# Fitting a helical minibinder to ribosomal protein bS6

A β-sheet face poses an awkward chemical problem: its hydrophobic side chains need covering, but they lie among charged neighbours that a binder must also accommodate. The target here, bacterial small ribosomal subunit protein bS6, offers such a face, with an adjoining loop. The binder is a 63-residue minibinder that meets it mainly through helices 1 and 3. Nothing here is measured; all structures and outcomes come from computational prediction.

Target: MRKYETVLIVNPEISEEERQPLFDKLKGLVSADGGMLVKFDEWGHKRLAYEIKKHIRGYYLLMVFCGDGALVKEVERNLRLDDRVLKYMTVLVDEAVDPEAIKAEIEAAKEQESKRETAEQATSEGEEKGDAEPVETSEATVSETEQIENTAETSEQEGPK

Starting design: QNREEKIEFFMMMVDNYLFRSGGSPEAKRAANELIEKLKKDPSKIDEVMTKILKLFRELIKNQ

This is the structural model for those sequences.
């Protein structure tokens, strides 16, 4: 069983009510074909760096699931035929995952989520990703100030900053 | 679908990542490292795609 991530960009002009049937269909495809849905992460509306089918905005969804190549082909076939979908791409994340380990991971996450909701607001800080990465000490940090000032010139979408 | 389409999607995600980051030096360095890795070995397209998606997700979580 392999682990995949599918990112899709949905037409920003459709309503949440119209997006929901698409999302329900995708979840149903994964479960009906013996797959396992690990994550269904709606990133929301984002401005795009360039237009896709004349839209400068899109609604992002990341779907993480486990299955075989036949499941991926079926998911992608449905996405390709759906006019609500502007663009999509599937990435193979792991060639071999243990279904029992994935089930255990999902169950452990459910239990933690229950505890978190009971423990409420105090759990807003769980991971230190904010601390560990924004330190600017990662190798990706460049000591130069931003190379491009975000000015409203021909650079386009260089927002105010 | 094929490698060329994945590369095009990857470059789109790089552009979206840089656009949303405001072109910070950190974001430019991270993006350039992934582009150079892909240039050296195009067969690493799934690897660099996973990484750019992760970078983008972390970026939008901090908004």
């Amino acid at each position: 069983m392999r682990k995949y991530e599918t990112v899709l960009i949905v037409n920003p002009e459709i309503s949440e009510e119209e997006r929901q049937p698409l999302f329900d269909k995708l979840k149903g495809l994964v479960s009906a074909d013996g797959g396992m849905l690990v994550k269904f992460d709606e990133w929301g509306h984002k401005r795009l760096a360039y237009e896709i089918k004349k839209h400068i905005r899109g609604y992002y969804l990341l779907m993480v699931f486990c299955g075989d190549g036949a499941l991926v082909k079926e998911v992608e076939r449905n996405l390709r035929l759906d006019d609500r979908v502007l663009k999509y791409m599937t990435v193979l994340v792991d060639e071999a995952v243990d279904p029992e380990a994935i089930k255990a991971e999902i169950e452990a996450a459910k239990e933690q989520e229950s505890k978190r909701e009971t423990a409420e607001q105090a759990t807003s800080e769980g991971e230190e990703k904010g601390d560990a990465e924004p330190v600017e000490t990662s190798e990706a940090t460049v000591s130069e100030t931003e190379q491009i000032e975000n000015t409203a010139e021909t650079s386009e979408q260089e927002g105010p900053k | 679908q094929n490698r060329e389409e994945k590369i095009e999607f990857f470059m789109m995600m790089v552009d979206n990542y840089l656009f949303r980051s405001g072109g910070s030096p950190e974001a430019k360095r991270a993006a350039n490292e992934l582009i150079e890795k892909l240039k050296k070995d195009p067969s690493k397209i799934d690897e660099v795609m996973t990484k750019i998606l992760k970078l983008f997700r972390e970026l939008i979580k901090n908004q």

Each variant is built on the running best, initially the starting design, and compared with it.

## L53I + E58M

Against the target, the L53I + E58M variant is predicted to perform worse than the running best. In helix 3, Ile53 rests on the target's Val7 just as leucine does, while Met58 replaces a glutamate with no steady contact and only grazes the target's Thr141. The binder moves, and its Phe19 leaves the target's Arg47. Neither replacement can be singled out, and both are dropped.

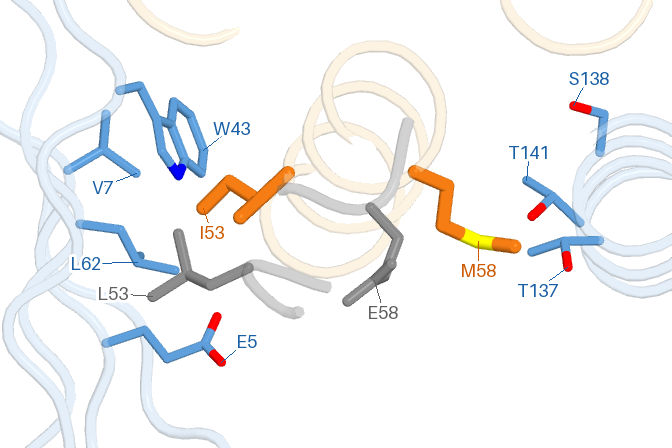
L53I + E58M near the target's Val7, Trp43 and Thr141, with old side chains gray, new ones orange and target residues blue. Here and below, any dashes link polar atoms that lie close in one sampled model; the text goes by what most predictions agree on, which may be fewer bonds.

## Q1M + E26D

For Q1M + E26D, the predicted outcome is a large loss of affinity. The binder's N-terminal glutamine only brushes the target's Met89, whereas methionine lies against both Tyr88 and Met89. Position 26, in helix 2, stays out of the interface. The contacts do not explain the loss, although aspartate is generally a poorer helix former than glutamate.

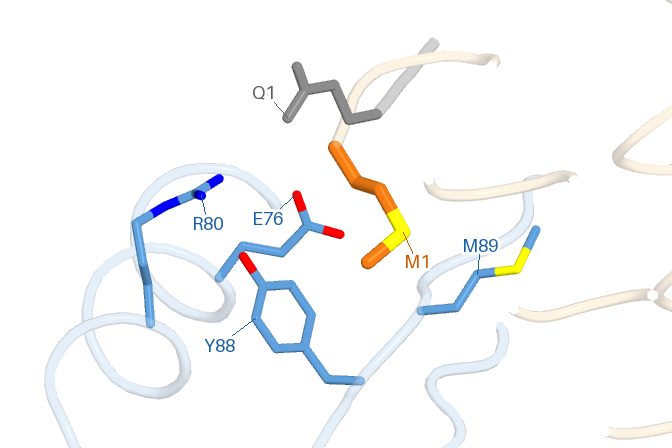
Q1M beside the target's Tyr88 and Met89.

## T50Y

T50Y yields a binder expected to grip the target less firmly than the running best. Thr50, in helix 3, makes marginal contact with the target's Val91. Tyrosine reaches across to Glu5 and Val93 on the sheet, and the binder repositions. I suspect the ring can be accommodated only at some cost to the overall fit.

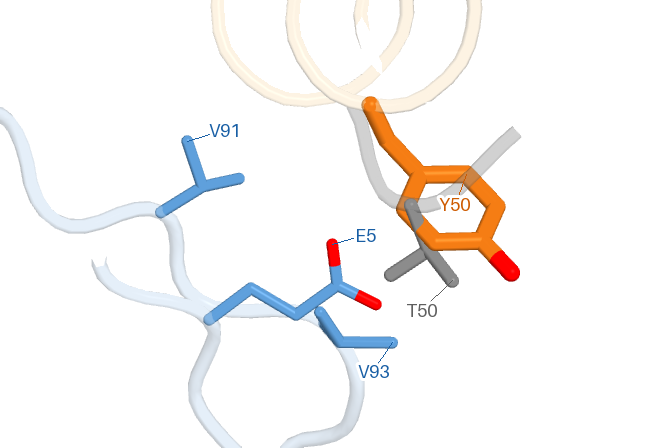
T50Y with the target's Glu5, Val91 and Val93.

## M12L

Following M12L, the model has the target bound less well than by the running best. Met12, in helix 1, spans the target's Ile9, Tyr50, Ile52 and Lys87; leucine keeps only Tyr50 and Ile52. The binder resettles, its Glu8 forming a salt bridge with Lys87 and its Phe9 reaching Ile9, but this does not compensate. Methionine's longer, flexible chain probably suits a patch shared between strands and loop.

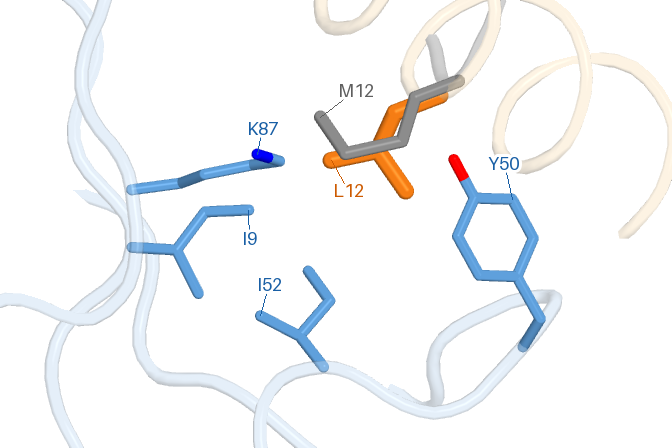
M12L among the target's Ile9, Tyr50, Ile52 and Lys87.

## A30W + I60M

The A30W + I60M variant is predicted to perform far worse than the running best. Ile60, late in helix 3, contacts the target's Trp43 and Lys46, and methionine retains only Lys46 as the binder moves. Position 30 has no steady target contact either way, but a tryptophan there could disturb the packing of helix 2. Either replacement might be responsible.

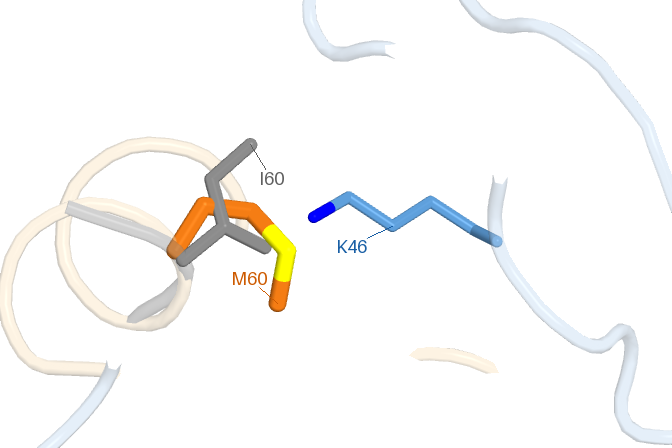
I60M near the target's Lys46, with the old binder laid onto the new pose.

## F19I + S24A

With F19I + S24A, the computed affinity falls sharply. Phe19, in helix 1, lies against the target's Arg47 and Ala49, while isoleucine finds no steady partner. Position 24, in a binder loop, stays clear of the target. In the altered arrangement, the binder's Met12 also loses the target's Lys87, and its Ile60 loses Lys46. A β-branched residue may fit position 19 poorly, but the serine replacement could also matter.

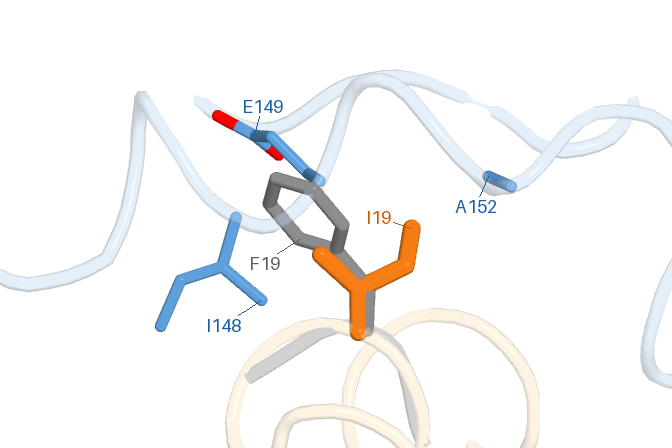
F19I with the target's Ile148, Glu149 and Ala152, the old binder laid onto the new pose.

## K6M + F19Y

K6M + F19Y gives a binder with a weaker predicted grip than the running best. In helix 1, Met6 keeps the lysine's contact with the target's Met89 but removes a charge. Tyr19 holds on to the target's Arg47 and gives up Ala49 as the binder shifts. The added hydroxyl may be unwelcome there, though its effect cannot be separated from that of Met6.

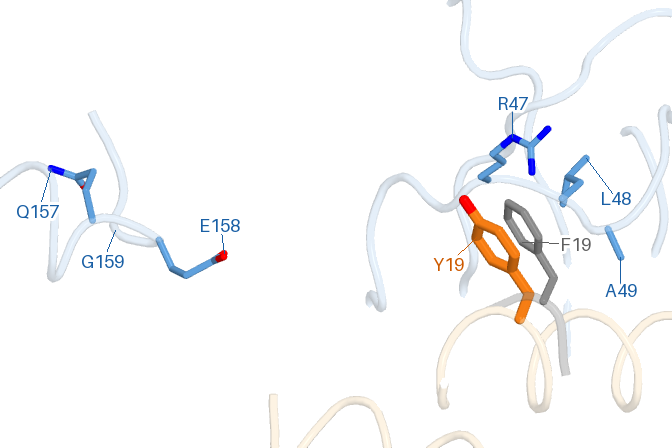
F19Y beside the target's Arg47, Leu48 and Ala49.

## E58M

After E58M alone, the target is expected to be bound less well than by the running best. Neither side chain touches the target steadily, yet the binder moves, so direct contacts offer no explanation. This replacement could account for the earlier loss with L53I + E58M, which leaves the effect of isoleucine at 53 unresolved.

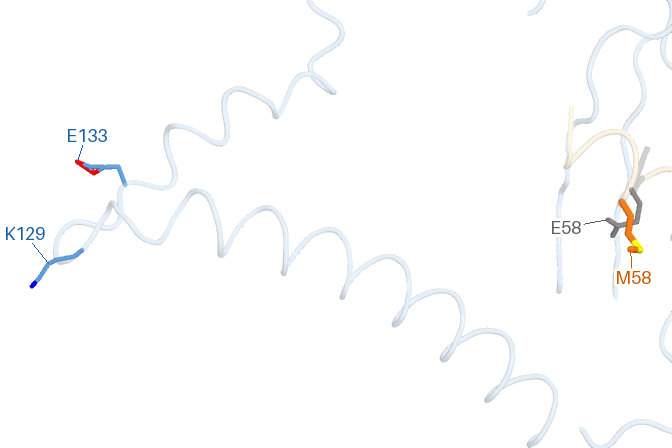
E58M with the target's Lys129 and Glu133.

## R20Q

The R20Q variant is predicted to outperform the running best. Arg20, in helix 1, presses against the target's Lys46, putting two positive charges together. Glutamine is neutral and only skims that lysine, so relief of repulsion is the likely benefit. As the binder resettles, its Leu53 gains the target's Trp43 and its Arg57 forms a salt bridge with Asp41. R20Q is carried forward as the new running best.

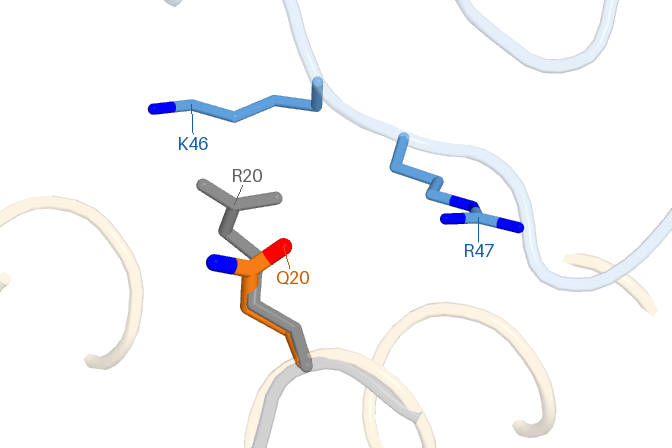
R20Q near the target's Lys46 and Arg47, with the old binder laid onto the new pose.

## K6R

For K6R, the prediction is essentially no change in affinity. Arginine preserves the contact with the target's Met89 and adds a hydrogen bond to the backbone of Thr90. The binder's Met49 gains Met89 while its Gln1 loses it. An extra hydrogen bond need not pay, since it displaces bonds to water. The running best keeps its lysine.

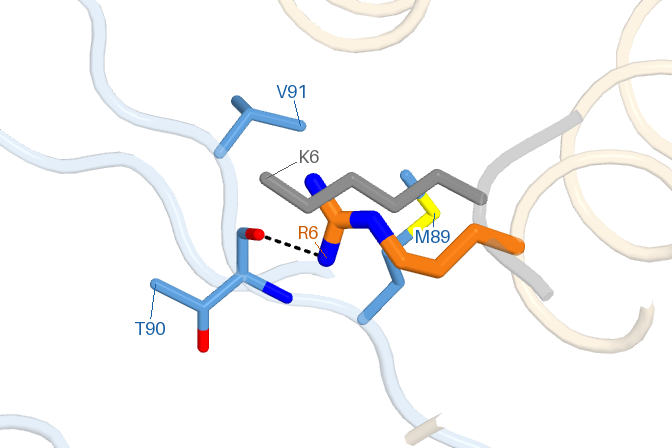
K6R with the target's Met89, Thr90 and Val91.

## D15M + M49K

D15M + M49K yields a binder modelled as gripping far less firmly than the running best. Asp15, in helix 1, lies against the target's Tyr50, whereas methionine merely grazes Ala49. In helix 3, Lys49 keeps the target's Val91 and adds Met89, bringing a charge to a hydrophobic patch. The binder's Gln1 and Lys6 both lose their hold on the sheet, despite new polar contacts elsewhere. The charge is a plausible culprit, but it is not tested alone.

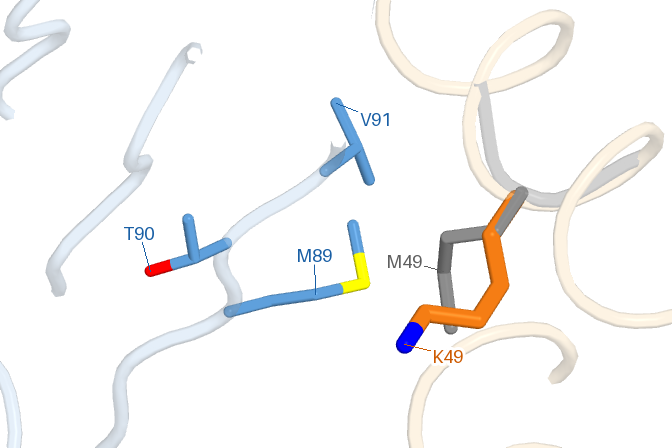
M49K near the target's Met89, Thr90 and Val91, with the old binder laid onto the new pose.

## F56L

Following F56L, predicted binding is much poorer than for the running best. Phe56, in helix 3, bridges the target's Trp43 and Tyr60, and leucine reaches only Trp43. The binder moves, its Phe19 losing the target's Ala49 and its Arg57 trading Asp41 for Glu5. Hydrophobicity alone seems insufficient here; spanning both aromatic residues probably takes the broad ring.

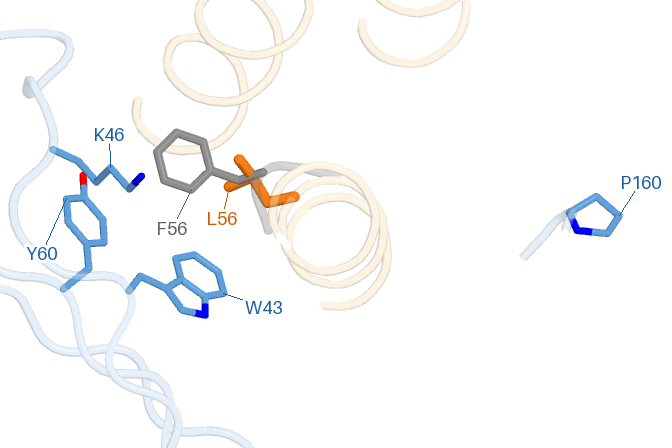
F56L with the target's Trp43, Lys46 and Tyr60.

## D15R + L53R

The D15R + L53R variant is expected to perform worse than the running best. Arg15 keeps contact with the target's Tyr50. Arg53 forms a salt bridge with the target's Glu5 and lies along Trp43 and Leu62, but abandons Val7, and the binder's Met13 loses Tyr60. The ion pair may not repay the lost hydrophobic cover, though the charge reversal at 15 could contribute.

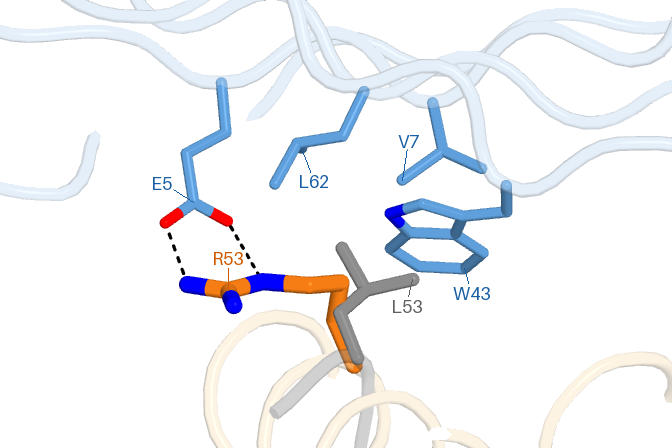
L53R among the target's Glu5, Val7, Trp43 and Leu62.

## L53D + R57N

For L53D + R57N, the model predicts a large drop in affinity. Asp53 gives up the target's Val7 and Trp43 and sits against Glu5, negative beside negative. Asn57 still touches Trp43 but loses the salt bridge to Asp41, and the binder's Met13 again leaves Tyr60. Both replacements look unfavorable. Either charge at 53 uncovers Val7, which suggests this position should stay nonpolar.

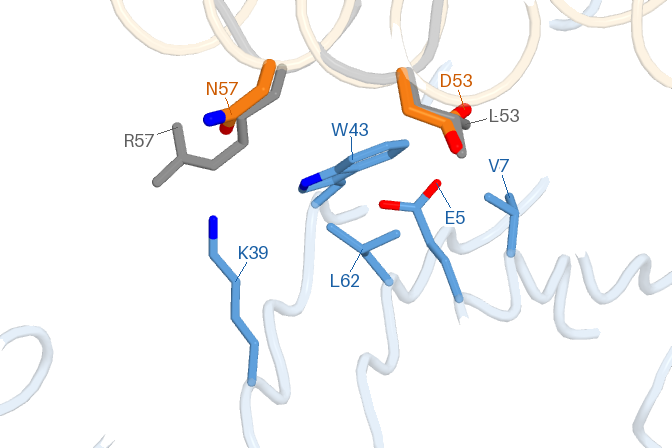
L53D + R57N near the target's Glu5, Val7, Lys39 and Trp43, with the old binder laid onto the new pose.

## Q1L

Q1L produces a binder with a much weaker predicted hold than the running best. In this background, Gln1 contacts the target's Tyr88 and Met89 and hydrogen-bonds to the Tyr88 backbone. Leucine keeps only Met89. The missing bond may matter, but it cannot explain the Q1M + E26D loss, where glutamine had no such bond. Both results are consistent with a preference for a polar terminus.

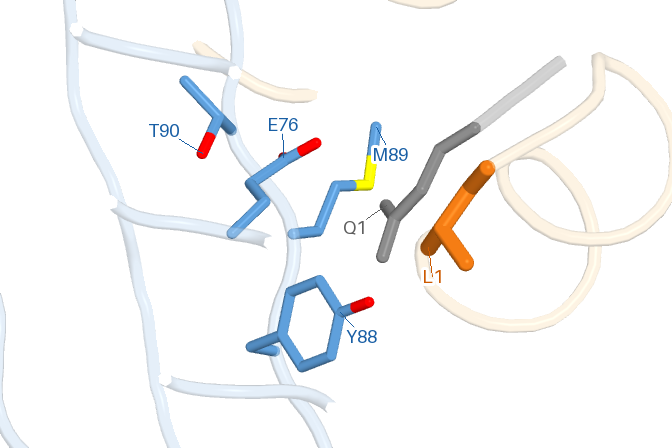
Q1L beside the target's Tyr88, Met89 and Thr90.

## D46V + K54W

With D46V + K54W, the target is predicted to be bound less well than by the running best. Asp46, in helix 3, sits against the target's Val91 and Leu92, which valine hardly reaches despite being hydrophobic. Position 54 makes no steady contact as lysine or tryptophan. The binder shifts and its Leu53 leaves the target's Trp43. Two charges have been traded for nonpolar side chains without either gaining contact, and the blame cannot be divided.

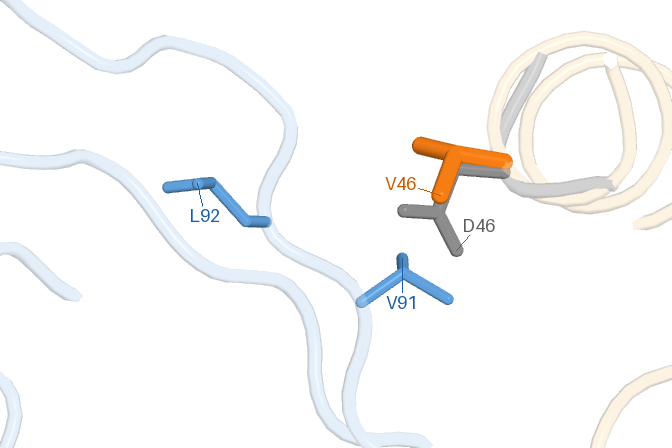
D46V near the target's Val91 and Leu92, with the old binder laid onto the new pose.

## K6R + F19L

Against the target, the K6R + F19L variant is predicted to perform better than the running best. Arg6 again contacts the target's Met89 and hydrogen-bonds to the Thr90 backbone. Leu19 keeps the target's Arg47 and Leu48 but releases Ala49. The binder reseats, bringing its Ile45 and Met49 onto the target's Met89 and its Thr50 onto Val93, while Gln1 loses Met89 and Leu53 loses Trp43.

Since K6R alone is neutral, the gain points to F19L, by itself or in concert with the arginine. Leucine is smaller than the aromatics and, unlike isoleucine, unbranched at the β-carbon, so it may let the binder settle while maintaining contact. Both replacements are kept.

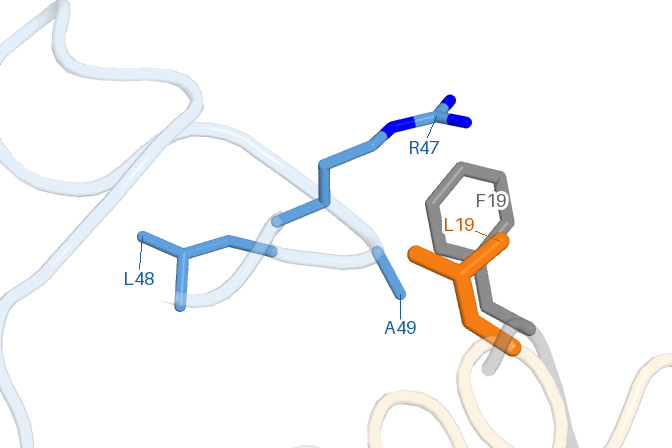
F19L with the target's Arg47, Leu48 and Ala49.

## The final design

The overall best combines K6R, F19L and R20Q. It is predicted to bind far better than the starting design, and its interface is modelled with confidence.

Final design: QNREERIEFFMMMVDNYLLQSGGSPEAKRAANELIEKLKKDPSKIDEVMTKILKLFRELIKNQ

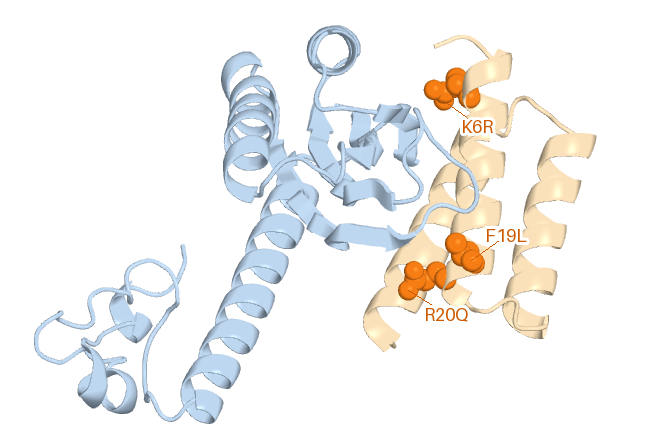
The final complex, with the target pale blue, the binder pale orange and side chains that differ from the start as orange spheres.

## What bS6 wants from a binder

The predictions favor a hydrophobic centre with well-matched shapes. The clearest cases are binder Met12, reaching from the target's Ile9 and Lys87 to Tyr50 and Ile52, and Phe56, bridging Trp43 and Tyr60. Leucine falls short at both. Nonpolar residues at binder positions 49, 53 and 60 cover the target's Val91, Val7 and Trp43 respectively, though the evidence comes from paired replacements. Binder Phe9, Met13 and the hydrogen-bonding Asn16 are also central in the model, but are never varied.

At the rim, the predictions favor glutamine at 1 by the target's Tyr88, lysine or arginine at 6 by Met89, leucine at 19 against Arg47 and Leu48, and neutral glutamine at 20 near Lys46. They argue against like charges beside the target's Lys46 or Glu5, charges on its hydrophobic patches, a bulky ring at binder position 50, and hydrophobic replacements at positions that make no steady contact with the target.